# Shaping a nanobody against an Allokutzneria AMED_5909 family protein

The target is an AMED_5909 family protein from Allokutzneria, or possibly one domain of it. Its binding site is largely helical and mixes hydrophobic side chains with polar and charged ones.

Target sequence: MRVTTWSQAMGVRTLRDAHEAVRQLRPAPDAPLRDWRDFHERSAAVYTQVADVDRGHHHEALYWVNRDTERAHDFAQLIDRAIRGPR

The starting binder is a nanobody of 117 residues: QVQLAESGGGLVQPGGSLRLSCSASGGFSVFYIVGWYRQAPGKQRELVASIDLGDSGDTNYADSVKGRFTISRDNVEKRVYLEMNNLKPEDTAVYYCNAITTRYNYWGQGTQVTVSS

A model of the two together, with the target as the first chain:
């Protein structure tokens, strides 16, 4: 399965395909903080959708929802500090 | 709590058109992706169309509806639409608006679309 957008990734029906889609959409390691926040936000959304569709992997999908939600929050805080500065 | 509301469903003849509308009780600013899903009796719910609410505005469609359906967002009226043209009996289903945040998956109540042969 090949995806190039999050809109396409929302169509996956299994946890395995969610993992593959998220992997394909992962930013480069040195991408801007906003790209990493956006990635984790949308990754969490894909796993949230999959938790409802892939009944046999519901709990596992929710695990990834929680991890991505925490990472999105972490990046949002880093962005906020970068905008406001150390003061 | 966010509430989604669909409208625009109904009975239509083959070849006809409908426009579904989805509104969210606080607008769509907290959501990353909105989708339209449908479920026919005895079938699994399937994604029909989706739109990324970020700057990209990327859309995706199920193969069965490409060229006939268009998903769009109206930021002024704070609605997401599904324009359905050249409707076929196999499009008969309950259509659901779906909006997703990082932790929560919100669904509307569904609106029936019936395409009579």
């Amino acid at each position: 399965m090949r995806v190039t957008t999050w809109s396409q990734a929302m169509g996956v029906r299994t946890l395995r395909d969610a993992h593959e889609a998220v992997r394909q959409l992962r930013p480069a390691p040195d991408a801007p903080l906003r790209d990493w926040r956006d990635f984790h936000e949308r990754s969490a959304a894909v796993y949230t959708q999959v938790a409802d569709v892939d009944r046999g992997h519901h709990h596992e999908a929710l695990y990834w929802v929680n991890r991505d939600t925490e990472r999105a929050h972490d990046f949002a805080q880093l962005i906020d500090r970068a905008i406001r500065g150390p003061r | 709590q966010v509430q989604l509301a669909e409208s625009g469903g109904g009975l239509v003849q083959p070849g006809g058109s409908l426009r579904l509308s989805c509104s969210a009780s606080g607008g769509f600013s907290v959501f990353y992706i909105v989708g339209w899903y449908r479920q026919a009796p005895g079938k699994q719910r399937e994604l029909v169309a989706s739109i990324d609410l970020g700057d990209s505005g990327d859309t995706n469609y199920a193969d069965s509806v490409k060229g006939r359906f268009t998903i769009s967002r109206d930021n002024v009226e704070k609605r997401v639409y599904l324009e359905m043209n050249n409707l076929k009996p196999e499009d008969t289903a309950v259509y659901y608006c779906n909006a997703i945040t990082t932790r929560y998956n919100y669904w509307g109540q569904g609106t029936q679309v019936t395409v009579s042969s």

Structures and binding effects here are model predictions, so experiments might show something different. Numbering runs sequentially along each chain and follows no antibody scheme. Target residues are always labelled as such; all others are the binder's.

At the start, all three CDR loops and part of the framework touch the target. Each candidate is made from, and compared with, the best design so far, called the incumbent.

## 1. D58N/R103H

Against the target, the D58N/R103H candidate is predicted to perform worse than the incumbent. In CDR2, N58 keeps aspartate's contacts with target T5 and S7. In CDR3, the shorter H103 loses arginine's hydrogen bond to target N66 and only grazes target T69. That loss may matter, but neither change is tested alone.

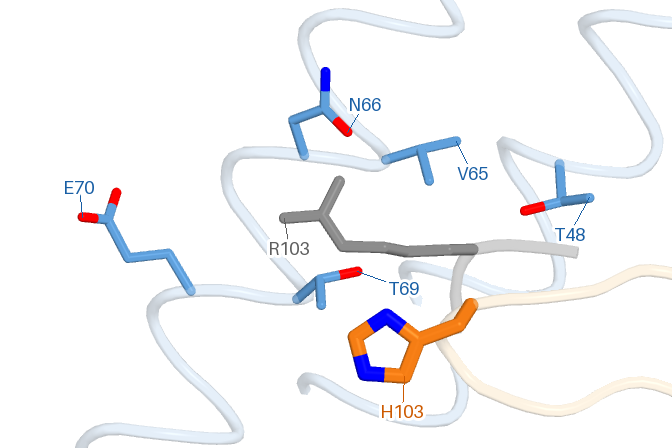
R103H near target N66 and T69, with the old side chain gray, the new one orange and target residues blue. Throughout, dashed lines are the polar contacts of just the one model drawn; the text counts only contacts that most of the models share.

## 2. D55E

D55E is expected to leave binding about as it is. D55 in CDR2 has no lasting contact, whereas the longer glutamate forms a salt bridge with target R34. Such bridges often gain little in competition with water, which may apply here. The starting design remains the incumbent.

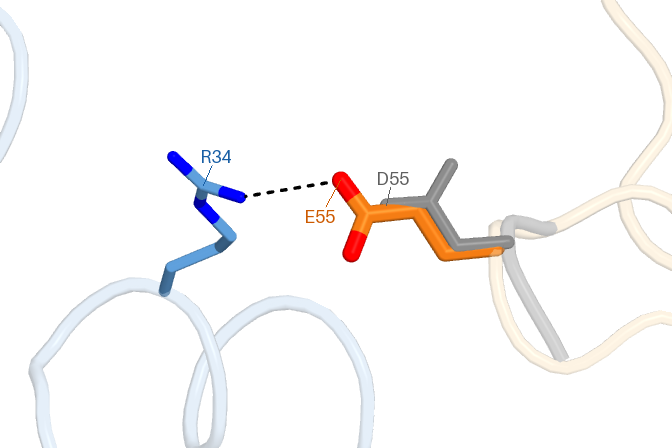
D55E beside target R34.

## 3. N105Y

For the N105Y candidate, the computed strength of binding shrinks. Like asparagine, tyrosine at this CDR3 position hydrogen-bonds to target D52, and it adds packing against target T48 and D52. The contacts alone do not explain the decline.

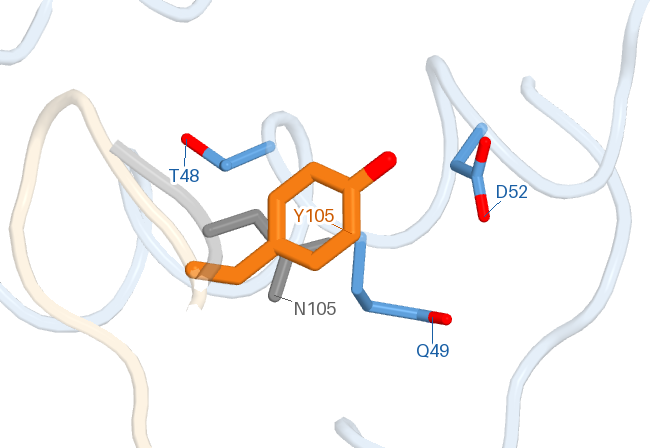
N105Y with target T48, Q49 and D52.

## 4. S50T/D58G

Predicted affinity after S50T/D58G is reduced. Both CDR2 positions keep their hydrogen bonds to target S7, and T50 also packs against it. Glycine, lacking a side chain, gives up the packing on target T5, while I33 loses target W6 and I100 loses target Q49. The pair may loosen the wider fit.

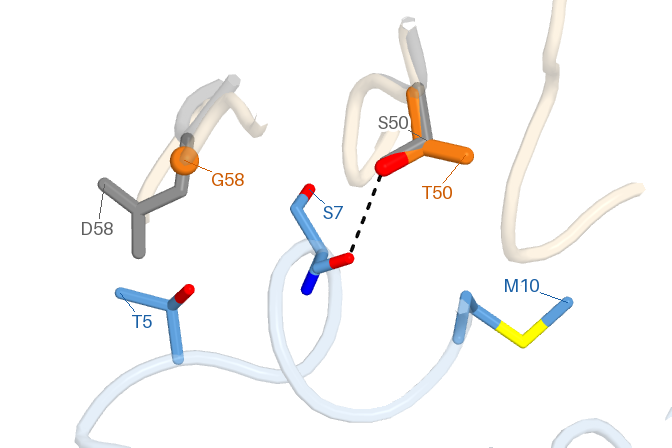
S50T/D58G near target T5, S7 and M10.

## 5. I33L

Put simply, I33L is predicted to make this binder stick far more tightly. Leucine in CDR1 rests against target W6 and M10, as isoleucine does. Nearby, the backbone hydrogen bonding to target S7 passes from binder D52 and D58 to T59, and binder D52 gains packing on target R42.

Moving the side chain's branch away from the backbone may let CDR1 and CDR2 settle better around this hydrophobic patch. I33L is carried forward.

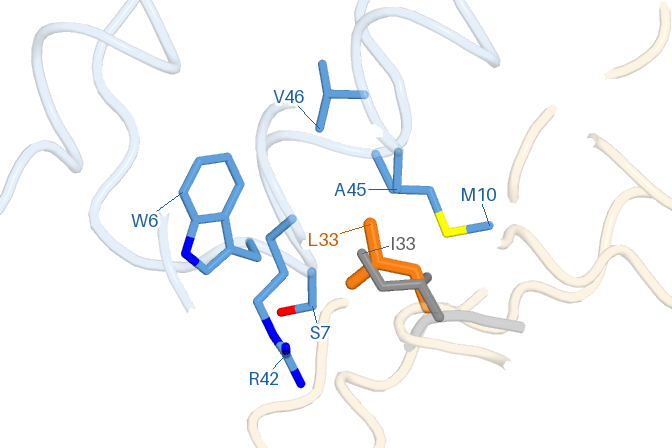
I33L among target W6, S7, M10 and R42.

## 6. I100P

The I100P candidate performs better than the incumbent in the prediction. Proline in CDR3 covers the same target residues as isoleucine: M10, A45, T48 and Q49. Y37 and N98 gain hydrogen bonds to target Q49, although other contacts lapse, including that of L33 with target M10. Proline's ring restricts the backbone and may hold the loop in a suitable shape. I100P joins I33L in the incumbent.

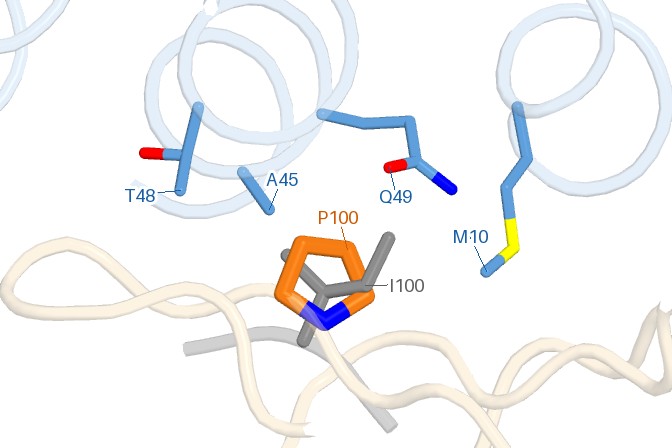
I100P against target M10, A45, T48 and Q49.

## 7. N105R

N105R is expected to weaken binding. In the incumbent, N105 packs against target T48 and D52 and hydrogen-bonds to target Q49 and D52. Arginine retains only the contact with target T48. Its charge could complement target D52, but no salt bridge forms, suggesting that the compact amide fits better.

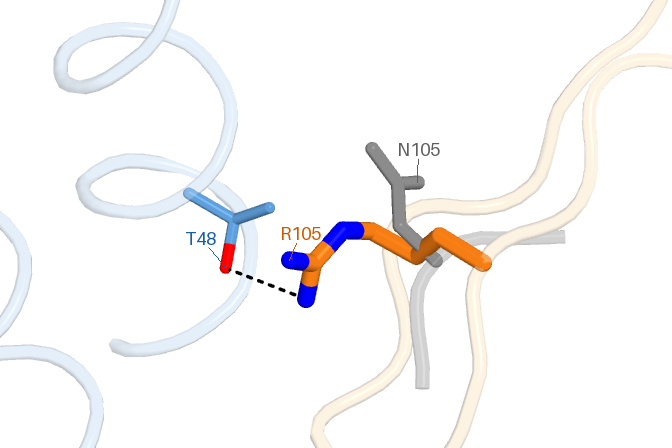
N105R beside target T48, with the old binder laid onto the new pose.

## 8. Y32S

With Y32S, the modelled strength of binding falls. The CDR1 tyrosine lies against target E41 and R42, while serine reaches only the latter. A broad ring probably covers the carbon stems of these charged side chains more effectively.

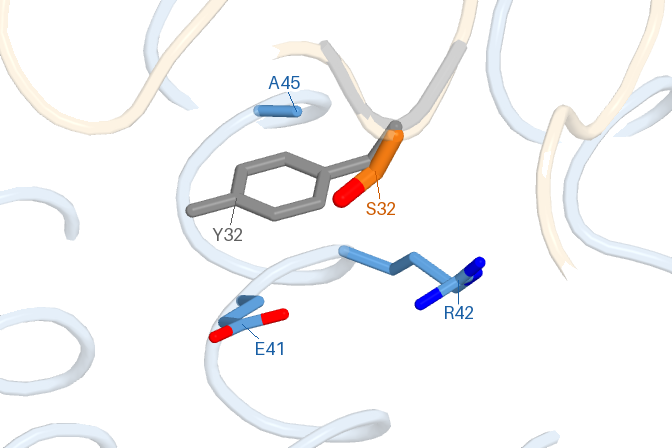
Y32S near target E41, R42 and A45.

## 9. D58F

Computed affinity after D58F is lower. Phenylalanine keeps the packing against target T5 and restores this position's backbone hydrogen bond to target S7. No contact disappears, so the cause of the decline is unclear.

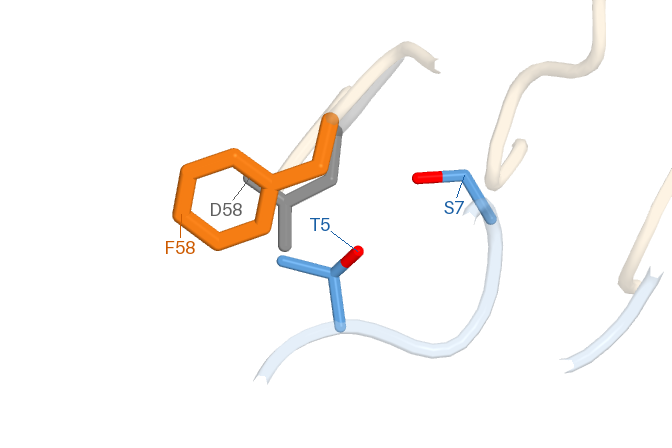
D58F with target T5 and S7.

## 10. Y104G

In short, Y104G is predicted to leave the binder sticking much as before. Tyrosine and glycine at this CDR3 position both merely brush target T48, so the ring seems dispensable. Elsewhere, Y32 gains a hydrogen bond to target D38, and N105 loses its bond to target Q49. The incumbent stays.

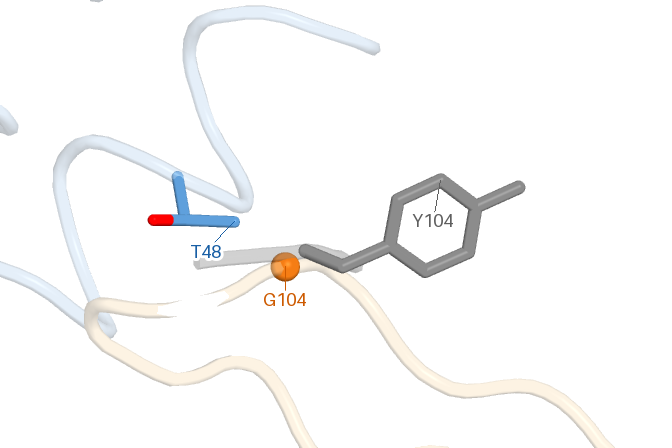
Y104G beside target T48.

## 11. P100T

Against the target, the P100T candidate is predicted to fare worse than the incumbent. Threonine keeps proline's packing against target A45 and T48 but loses target M10 and Q49. A more polar residue without the constraining ring appears less suited to this partly hydrophobic surface.

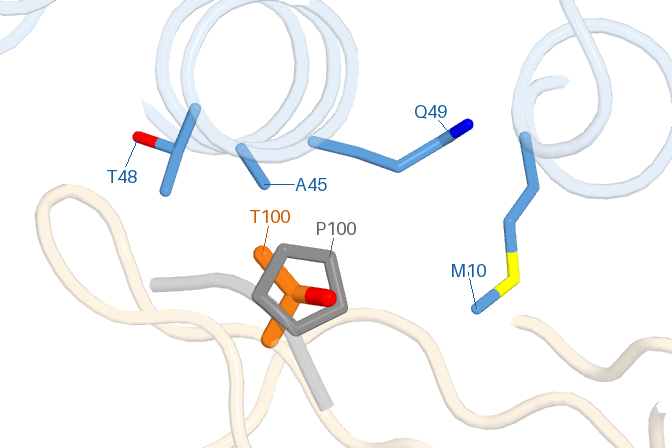
P100T among target M10, A45, T48 and Q49.

## 12. D52T/T101V

D52T/T101V is expected to weaken binding greatly. In CDR2, replacing binder D52 trades a salt bridge with target R42 for packing against target W6 and S7. In CDR3, V101 loses threonine's backbone hydrogen bond to target T48 and makes no stable contact. Either polar link could be important, and this candidate cannot separate them.

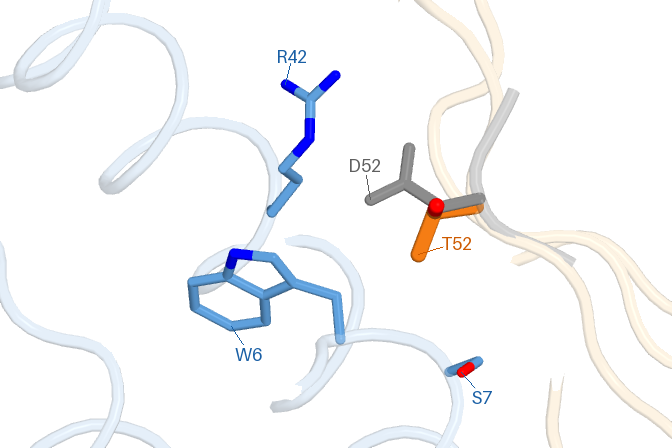
D52T near target W6, S7 and R42.

## 13. V30G/Y104G

For the V30G/Y104G candidate, the predicted strength of binding grows. Position 30 in CDR1 has no persistent contact before or after, and position 104 still only skims target T48. L33, however, gains packing against target M10 and R42.

Because Y104G alone is about neutral, the gain seems to need V30G, by itself or in combination. Glycine's flexibility may help CDR1 seat L33. Both changes are carried forward.

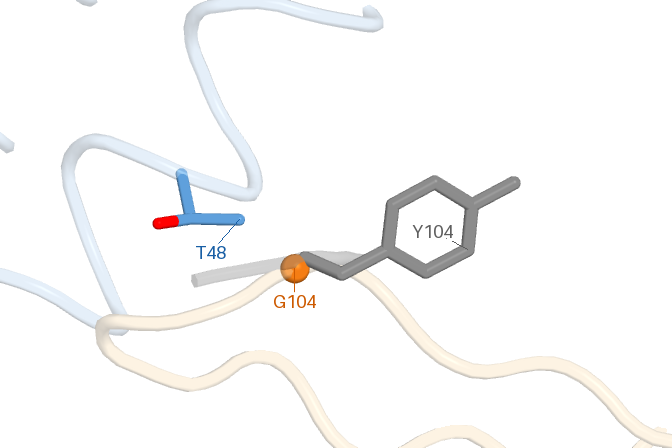
Y104G next to target T48.

## 14. S50L

Modelled affinity after S50L is reduced. Leucine packs against target S7 and M10 as serine does, but has no hydroxyl to bond with the backbone of target S7. Y37 and N98 also lose their bonds to target Q49, so the added bulk may disturb the surrounding interface.

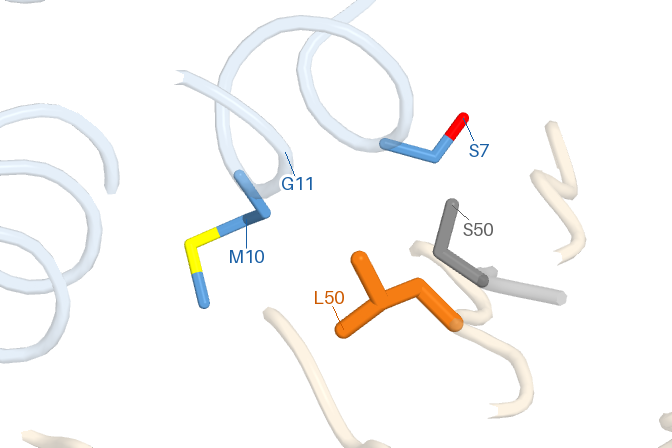
S50L with target S7, M10 and G11.

## 15. G35W/T59H

Put simply, the binder is expected to stick about as tightly with G35W/T59H. In CDR1, G35 hardly reaches target M10, whereas tryptophan bonds to that residue's backbone and packs against target M10, A45 and Q49. In CDR2, H59 loses threonine's backbone hydrogen bond to target S7, and S50 lets go of that residue too. Gains and losses may cancel, and neither change is kept.

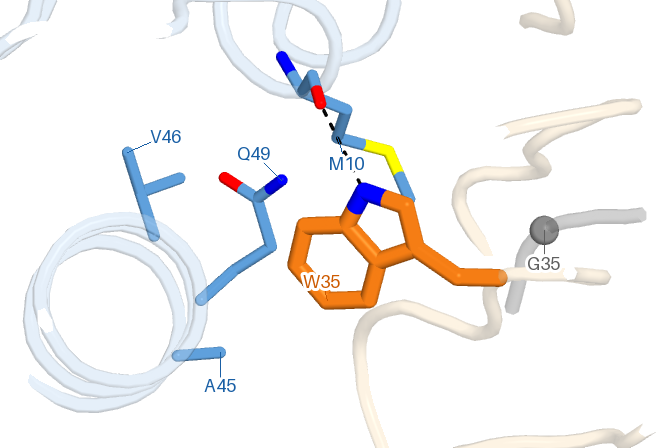
G35W among target M10, A45, V46 and Q49.

## 16. D58Y/N105K

The D58Y/N105K candidate is predicted to perform far worse than the incumbent. Y58 still rests on target T5. K105 keeps the contacts with target T48 and Q49 and swaps the hydrogen bond to target D52 for a salt bridge. Meanwhile, N98 and T101 lose their bonds to target Q49 and T48, respectively. Those losses may contribute, but neither change can be singled out.

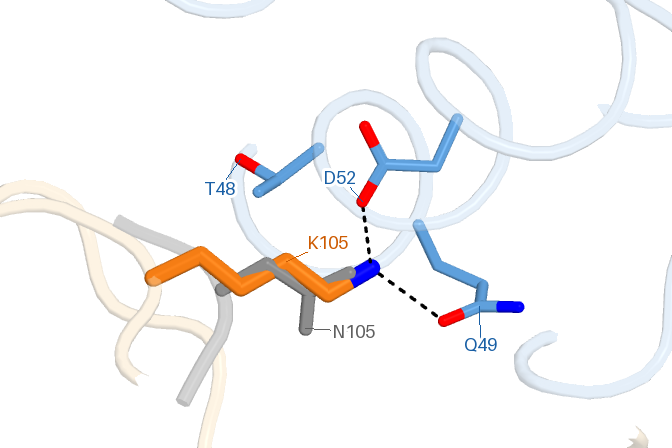
N105K near target T48, Q49 and D52.

## 17. Y32D/N98R

Y32D/N98R is expected to weaken binding. D32 forms a salt bridge with target R42 but puts negative charge beside target E41, where tyrosine offers neutral packing. In CDR3, R98 bridges to target D52 and packs against target Q49, but the hydrogen bonds from N98 and Y37 to target Q49 vanish. The new charge pairs apparently fail to repay these costs.

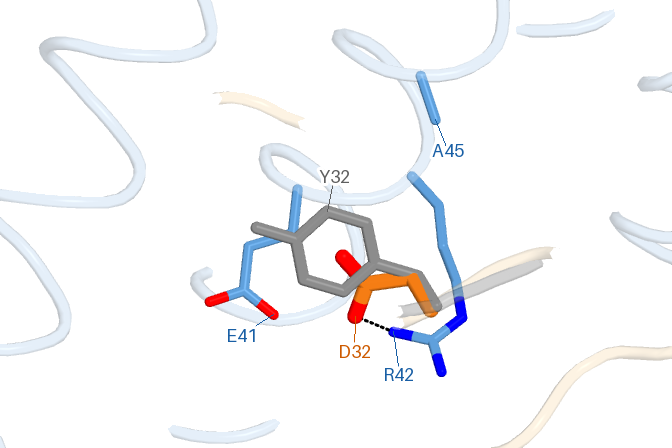
Y32D with target E41, R42 and A45.

## The final design and what the target wants

The best design comes from candidate 13 and carries V30G/I33L/I100P/Y104G. It is predicted to bind far better than the start, and its interface is modelled with confidence.

Final sequence: QVQLAESGGGLVQPGGSLRLSCSASGGFSGFYLVGWYRQAPGKQRELVASIDLGDSGDTNYADSVKGRFTISRDNVEKRVYLEMNNLKPEDTAVYYCNAPTTRGNYWGQGTQVTVSS

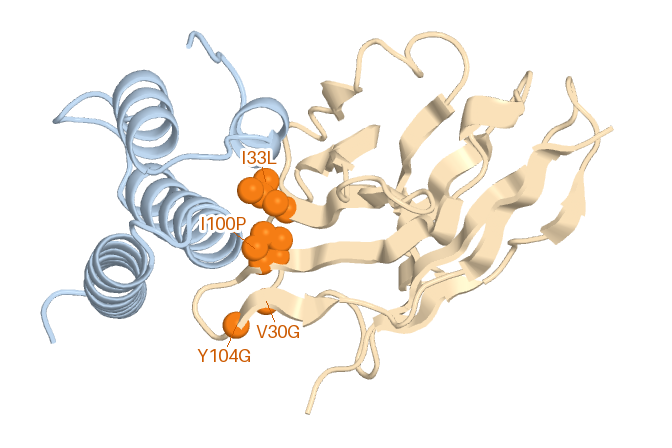
The final complex, with the target pale blue, the binder pale orange and side chains that differ from the start as orange spheres.

The predictions favor well-seated nonpolar residues around target M10: leucine at 33, which also meets target W6 and R42, and proline at 100, over target A45 and T48. They prefer tyrosine at 32 across target E41 and R42, and favor glycines at 30 and 104 together, though these make little or no contact.

Around this core, they favor compact polar side chains: serine at 50 for the backbone of target S7, aspartate at 58 beside target T5, and asparagine at 105 for target Q49 and D52. Paired changes suggest, less firmly, keeping binder D52 for target R42, N98 for target Q49 and T101 for target T48.

They disfavor bulky replacements at 50, 58 and 105, serine at 32 and threonine at 100. Added salt bridges and extra packing are no guarantee of better predicted binding here, especially when existing hydrogen bonds are lost in exchange.